A minibinder against a bacterial YhcG N-terminal domain

The binder covered a mostly helical surface of a bacterial YhcG N-terminal domain-containing protein, where aliphatic and aromatic side chains lay among charged ones and a loop ran along one edge. The structures were all models, and every effect on binding described here was computed rather than measured.

Target sequence: MTELVPASLLTDIRRMIDSARARAAAAVNAELILLYWQVGRRIRDDVLGGQRVGYGQQILPALARQLRAEYGQGWSEQQLRHCIRAAEVFPDEHCSTGDAYGH

The starting binder, 75 residues long, served as the first working design: SDEELDVLAALLGMSVEELKPLLTPEQRRRARRMLRRLAREFEAAKGSSEAERRVAREFAVLFARLKNEIMRSAQ

Predicted starting complex, target first:
Amino acid sequence: MTELVPASLLTDIRRMIDSARARAAAAVNAELILLYWQVGRRIRDDVLGGQRVGYGQQILPALARQLRAEYGQGWSEQQLRHCIRAAEVFPDEHCSTGDAYGH
Amino acid sequence: SDEELDVLAALLGMSVEELKPLLTPEQRRRARRMLRRLAREFEAAKGSSEAERRVAREFAVLFARLKNEIMRSAQ
Repeated sequence: MTELVPASLLTDIRRMIDSARARAAAAVNAELILLYWQVGRRIRDDVLGGQRVGYGQQILPALARQLRAEYGQGWSEQQLRHCIRAAEVFPDEHCSTGDAYGH
Repeated sequence: SDEELDVLAALLGMSVEELKPLLTPEQRRRARRMLRRLAREFEAAKGSSEAERRVAREFAVLFARLKNEIMRSAQ
């Protein structure tokens, strides 16, 4: 511990560090949200264009295998299902009018 | 629906089993409104990378605040 460090200098630098860390965390979260949506939309577009039945049984295991080989463990079949679900937040059309979570 | 809970858990970095018992009915309703709004805003932003990024940044903040509230109220 040094007696030569002014308290205001230390306080300012702490604030700069904490602010930068908070901004970095927010940016990562935003990129994850964007990534989930874009990947899910792209898979959904492929299914709609390709007429897929049970695509979780046919496409996702193969896609996950390829992505895992190239990008690592974070690209599992479960992760891809989450991406698809994010892009299909409204697949259930039976929500009643006035429901708190639906239209 | 249960699909919406799955998506919410993924976005918050939690499992459904961890998340489900922590949510109050009010938080569940709010989270679902947030998810539906997110879906609408992404659809409206379709075709503009800048607009999609703005949506993602806005909702990253909103979901972070929601997670903090959920974790506090679970005590």

The first variant was E4M+F63I. Binder Glu4 had only grazed target Tyr101, and Phe63 target Ile33. The predicted outcome was no real change in binding, and the edits were left behind. Met4 brushed target Phe90 and Ile63 packed against Ile33, so a branched hydrophobic residue seemed acceptable at 63.

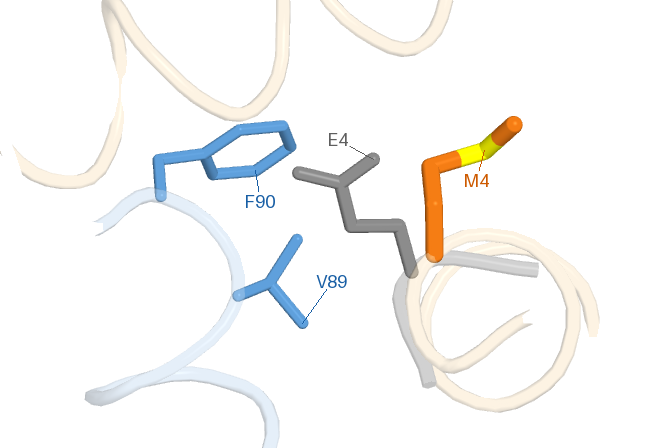
E4M near target Val89 and Phe90, with the old binder overlaid on the new pose and the old side chain in gray, the new in orange and target residues in blue. Only one of the repeated predictions is pictured each time, with dashes for its possible hydrogen bonds; the description keeps to bonds found in a majority of the models.

In R32Q+F63Y, binder Arg32 had rested on target Tyr101, while Phe63 lightly touched target Ile33. The pair likely made a looser binder than the working design. No reliable complex emerged to explain it, though a tyrosine hydroxyl might have been poorly accommodated beside the nonpolar Ile33.

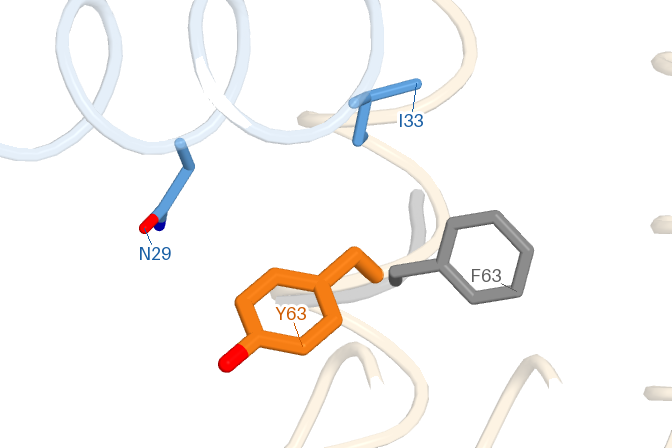
F63Y beside target Asn29 and Ile33, overlaid on the earlier design's pose.

E4L+L38R replaced binder Glu4, at the fringe of target Tyr101, and Leu38, which lay against target Trp37. In summary, it was a predicted setback. The binder's placement became uncertain. Putting a charged arginine into a hydrophobic contact was a plausible cause, but the edits were not tested apart.

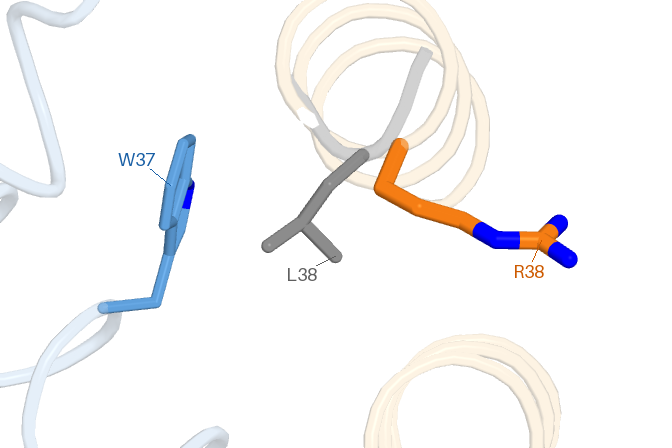
L38R near target Trp37, overlaid on the earlier design's pose.

A10M+K46F changed binder Ala10, which sat against target His82, and the loop residue Lys46, which had no consistent partner. After these edits the predicted affinity was much higher, and this became the working design. Met10 reached target Tyr36, Gln79, His82 and Cys83, apparently filling space that alanine left empty. Phe46 packed on target Arg41, whose flat guanidinium group suits an aromatic neighbor better than another positive charge. Either edit or both could have been responsible. Elsewhere, binder Arg36 gained a salt bridge to target Asp92, and binder Leu38 and Ala39 met target Ile33 and Val89, respectively.

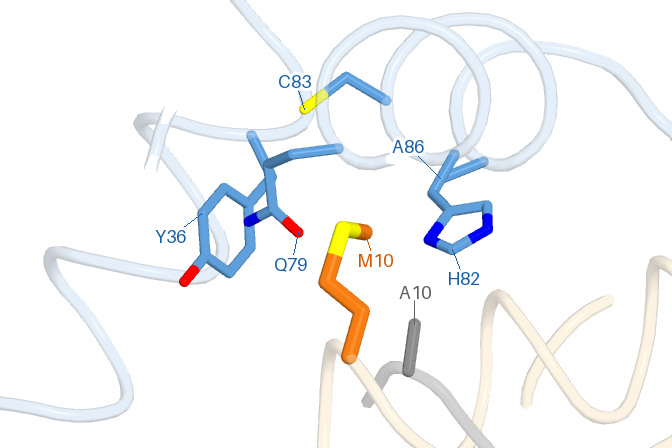
A10M among target Tyr36, Gln79, His82, Cys83 and Ala86.

L11V+R32K+R36V altered binder Leu11, which skimmed target Ile33 and Tyr36, along with Arg32 and Arg36, the former just touching target Asp92 and the latter forming the salt bridge to it. Incorporating them was not expected to alter affinity appreciably, and they were not kept. Val11 packed on Ile33, while Lys32 and Val36 only brushed target Glu93 and Phe90, respectively. The salt bridge therefore looked dispensable, unless the other edits compensated.

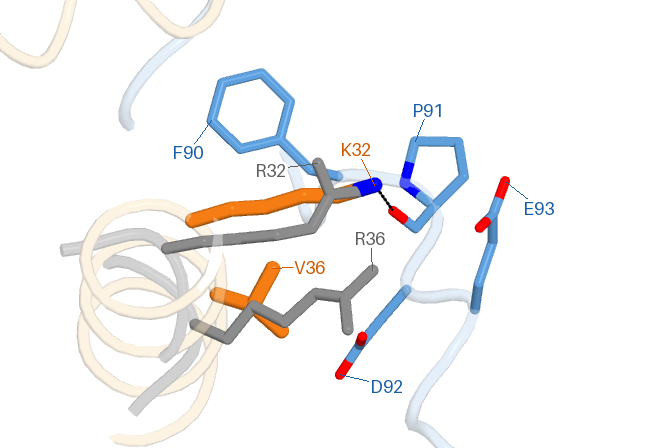
R36V and R32K beside target Phe90, Pro91, Asp92 and Glu93.

E3G+R36Y+E43V replaced binder Glu3, Arg36 and Glu43, which had formed salt bridges with target Arg85, Asp92 and Arg44, in that order. Given these edits, the binder would likely bind far worse. The model found no dependable pose. Since Arg36 had been replaced before without evident cost, suspicion fell on the lost glutamates, the helix-weakening glycine or the bulk of tyrosine.

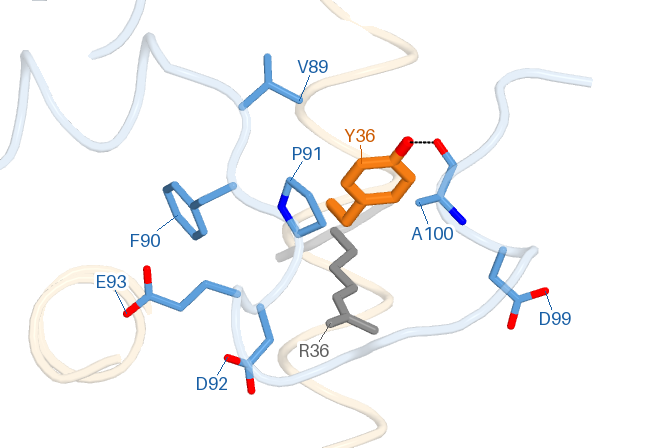
R36Y near target Val89, Phe90, Pro91, Asp92 and Glu93.

In D6K+F42Y, binder Asp6 had leaned on target His82, and Phe42 had nestled among target Ile33, Leu34 and Trp37. The computed outcome was a large loss of binding. With no trustworthy complex, I could only infer that a hydroxyl was unwelcome in that hydrophobic patch, or that lysine was unfavorable near His82.

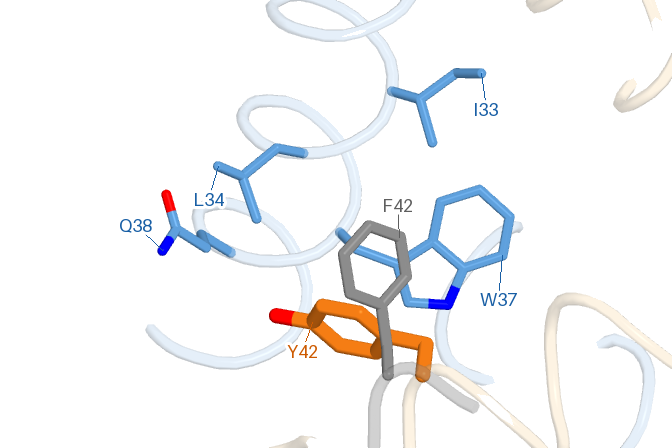
F42Y with target Ile33, Leu34, Trp37 and Gln38.

L11F+A64E changed binder Leu11, still in glancing contact with target Ile33 and Tyr36, and Ala64, which had no regular contact. The pair likely made a tighter binder, and it became the working design. Phe11 packed against target Ile33, Tyr36 and Ala86, whereas Glu64 hardly reached target Asn29. The larger ring filling a hydrophobic gap was the more plausible explanation, though it was not isolated. Binder Phe63 also settled onto Ile33, and binder Glu52 hydrogen-bonded to target Gln38.

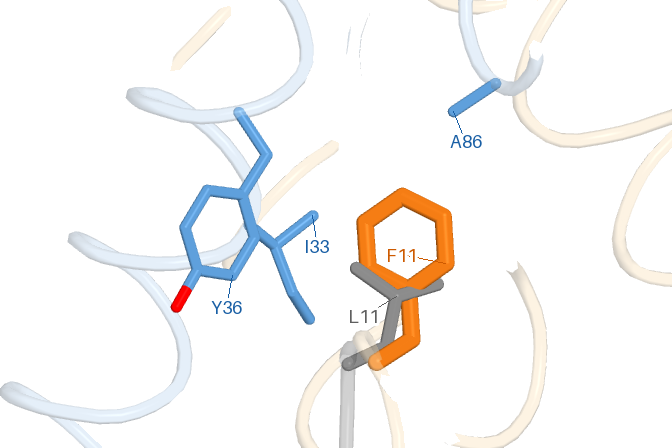
L11F with target Ile33, Tyr36 and Ala86.

M10A+R57K+F63Y involved binder Met10, lodged among target Tyr36, Gln79, His82 and Cys83, together with Arg57, which grazed target Ala30, and Phe63, on target Ile33. The prediction amounted to a major setback, and the complex could not be modelled with confidence. Returning to alanine presumably emptied the methionine's pocket, but Tyr63 had also appeared in an earlier unfavorable variant and might have shared the blame.

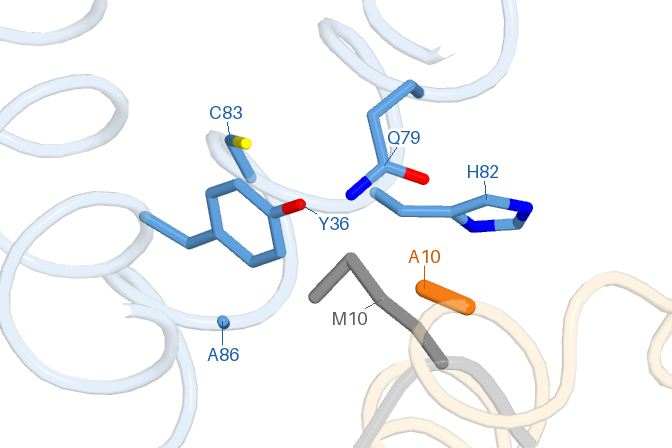
M10A among target Tyr36, Gln79, His82, Cys83 and Ala86.

In R36M+F42V, binder Arg36 had packed on target Phe90, hydrogen-bonded to its backbone and paired with target Asp92, while Phe42 spanned target Ile33, Leu34 and Trp37. After the edits, the modelled affinity was much lower. Met36 kept only the packing on Phe90, and Val42 reached only Trp37. Binder Glu4 and Val7 also lost Phe90, although Glu52 picked up Leu34. Given the earlier tolerance of valine at 36, the shrunken side chain at 42 was the stronger suspect.

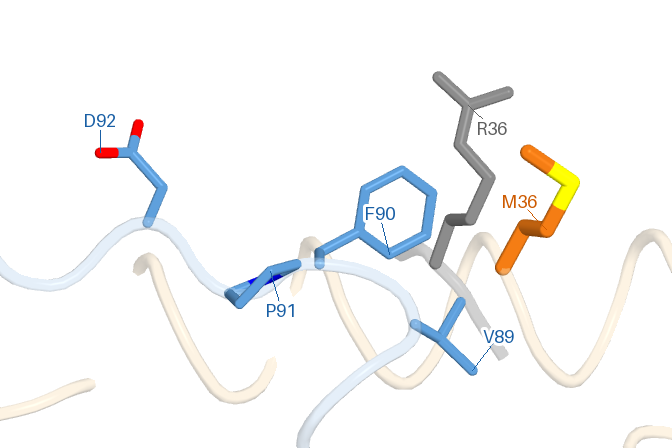
R36M beside target Val89, Phe90, Pro91 and Asp92.

E3Q+E52A+F63D replaced binder Glu3, paired with target Arg85, Glu52, hydrogen-bonded to target Gln38, and Phe63, packed on target Ile33. Incorporating them was predicted to reduce affinity sharply. No convincing pose remained. Glutamine cannot form a salt bridge, and aspartate would have brought a charge against isoleucine, so more than one cause was plausible.

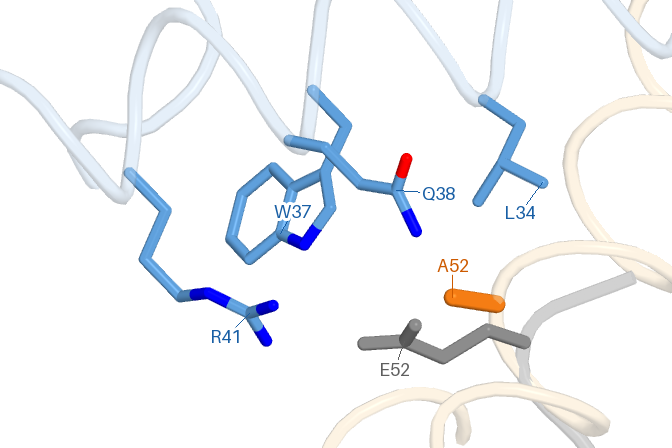
E52A near target Leu34, Trp37, Gln38 and Arg41, overlaid on the earlier design's pose.

D6Q+A39E+A56M changed binder Asp6, on target His82, and two alanines: Ala39 lightly touched target Trp37, Ala86, Glu88 and Val89, and Ala56 fitted against target Ala30 and Leu34. With these edits the binder would likely bind much worse. Its position was unresolved. Both alanines lay close to the target, so larger residues may have held the helices apart, with Glu39 also bringing like charge toward Glu88.

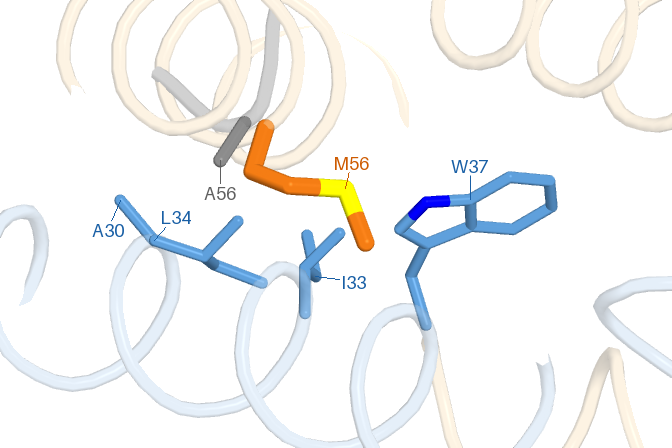
A56M near target Ala30, Ile33, Leu34 and Trp37, overlaid on the earlier design's pose.

M10T+R36A+L38I took binder Met10 from its pocket by target His82, Arg36 from target Phe90 and Asp92, and Leu38 from a light contact with target Ile33. The predicted outcome was a large loss of binding. Thr10 retained only target Tyr36, Ala36 packed on Phe90 without polar bonds, and Ile38 touched Ile33 as faintly as before. As with alanine, a short residue at 10 probably left the pocket underfilled, though the loss of Arg36 may have contributed.

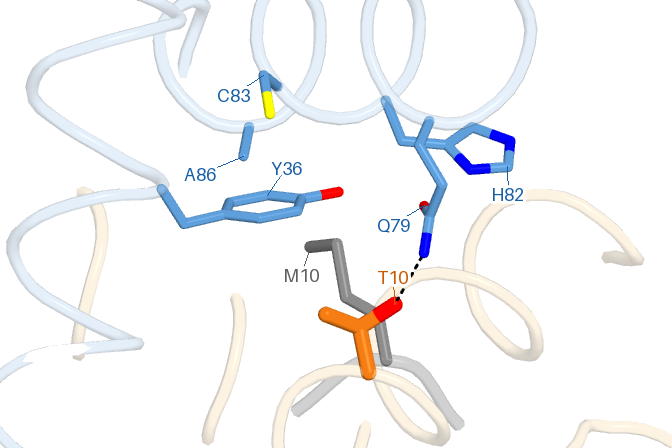
M10T among target Tyr36, Gln79, His82, Cys83 and Ala86.

In R40I+S49E+E52L, binder Arg40 and Ser49 had no stable target partners, and Glu52 had its hydrogen bond to target Gln38. These edits likely made a tighter binder, and the variant became the working design. Ile40 packed on target Val89 and Leu52 on target Leu34, while Glu49 remained out of contact. Extra hydrophobic coverage at the edges may have outweighed the lost hydrogen bond. In addition, binder Phe46 reached target Trp37, and target Glu93 gained packing from binder Arg29 and a salt bridge from binder Arg33.

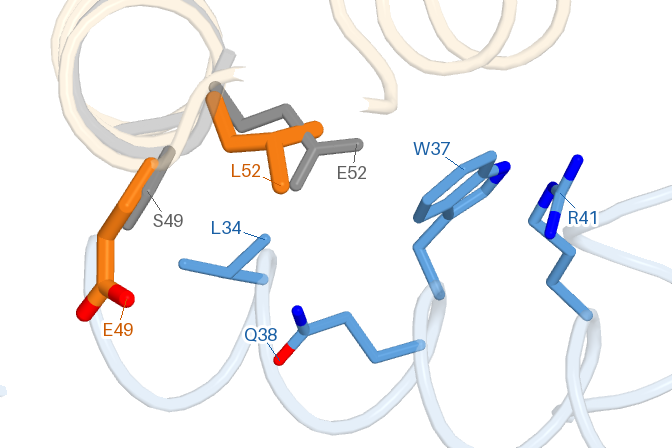
E52L and S49E with target Leu34, Trp37, Gln38 and Arg41.

R33Y+F42Y replaced binder Arg33, newly paired with target Glu93, and Phe42, on target Ile33, Leu34 and Trp37. In summary, the models indicated a setback. Tyr33 found no lasting partner. Tyr42 preserved the ring's packing and added a hydrogen bond to the backbone of Leu34, but binder Leu52 lost Leu34 and Arg29 lost Glu93, while Leu38 gained Ile33. Accommodating the hydroxyl may have disturbed the neighboring packing, consistent with the earlier Tyr42 variant.

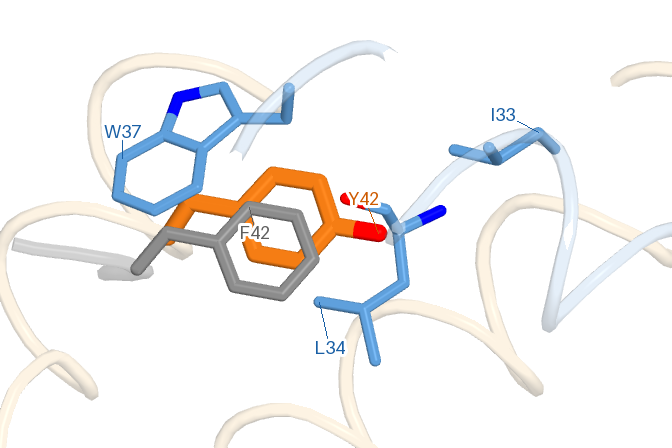
F42Y against target Ile33, Leu34 and Trp37.

T24H+P25T+R33N changed binder Thr24 and Pro25, neither in steady contact with the target, and Arg33, the partner of target Glu93. Afterward the predicted affinity was about the same, and the working design stood. None of the new residues engaged the target, and binder Arg29 again left Glu93. These peripheral contacts seemed to matter little, which pointed toward Tyr42 as the problem in the preceding variant.

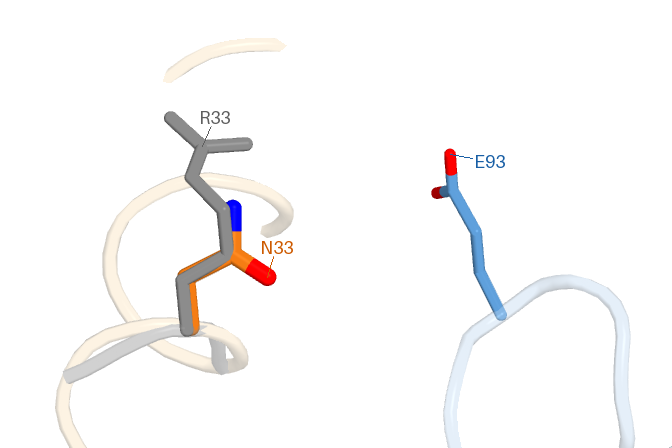
R33N near target Glu93.

In E3M+F11L+I40E, binder Glu3 had paired with target Arg85, Phe11 had covered target Ile33, Tyr36 and Ala86, and Ile40 had rested on target Val89. Incorporating the edits was expected to reduce affinity greatly. Met3 packed on Arg85 and Val89 without a salt bridge, Leu11 kept only Ile33, and Glu40 just grazed target Pro91. Binder Val7, Arg29 and Arg32 also lost contacts with target His82, Glu93 and Pro91, respectively. Weaker hydrophobic packing and the missing charge pair could each have contributed.

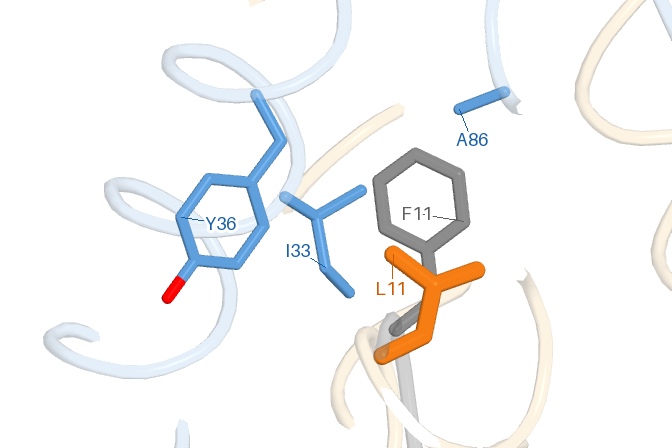
F11L with target Ile33, Tyr36 and Ala86.

F42V+F46K replaced binder Phe42, on target Ile33, Leu34 and Trp37, and Phe46, on target Trp37 and Arg41. Given this pair, the binder would likely bind far worse. Val42 again held only Trp37, and Lys46 placed a positive charge near Arg41. Binder Glu43 lost its salt bridge to target Arg44, and binder Arg29 and Arg33 let go of target Glu93, although Leu38 gained Ile33. Reduced aromatic coverage and charge repulsion probably acted together.

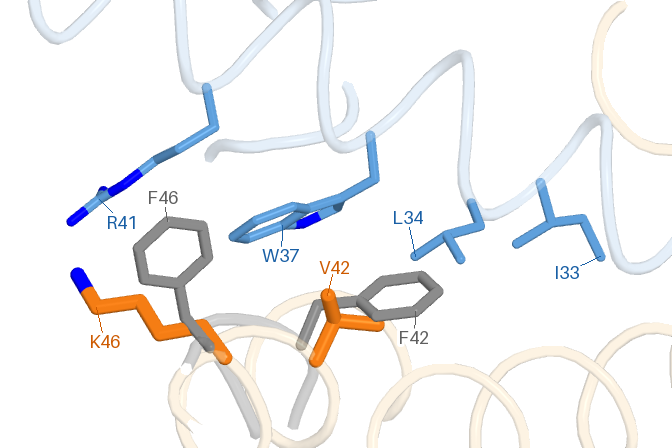
F42V and F46K with target Ile33, Leu34, Trp37 and Arg41.

The best design overall carried A10M+L11F+R40I+K46F+S49E+E52L+A64E. It was predicted to bind far better than the starting binder, with a confidently modelled interface.

Final sequence: SDEELDVLAMFLGMSVEELKPLLTPEQRRRARRMLRRLAIEFEAAFGSEEALRRVAREFAVLFERLKNEIMRSAQ

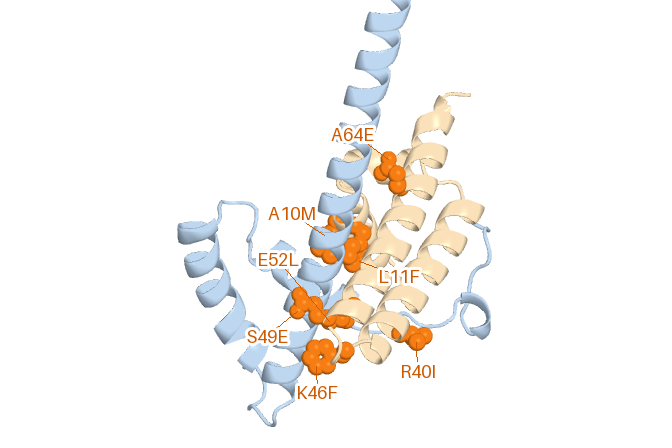
The whole final complex, with the target in pale blue, the binder in pale orange and side chains that differ from the start as orange spheres.

Because the edits always came in groups, the preferences at individual positions remained inferences. The predictions mainly favored large hydrophobic side chains on the binder: methionine at 10 reaching between target Tyr36 and His82, phenylalanine at 11 against target Ile33, Tyr36 and Ala86, phenylalanine at 42 across target Ile33, Leu34 and Trp37, and phenylalanine at 46 on target Trp37 and Arg41. Around these, they favored aliphatic residues at 40 and 52, covering target Val89 and Leu34, a nonpolar residue at 63, and small alanines at 39 and 56.

Among the charges, the models supported keeping binder Glu3 opposite target Arg85 and, more tentatively, Glu43 opposite target Arg41 and Arg44. The salt bridges to target Asp92 and Glu93 appeared less important. The predictions argued against shortening binder residues 10 or 42, using tyrosine at 42 or 63, placing charges in the hydrophobic contacts, and setting a lysine beside target Arg41.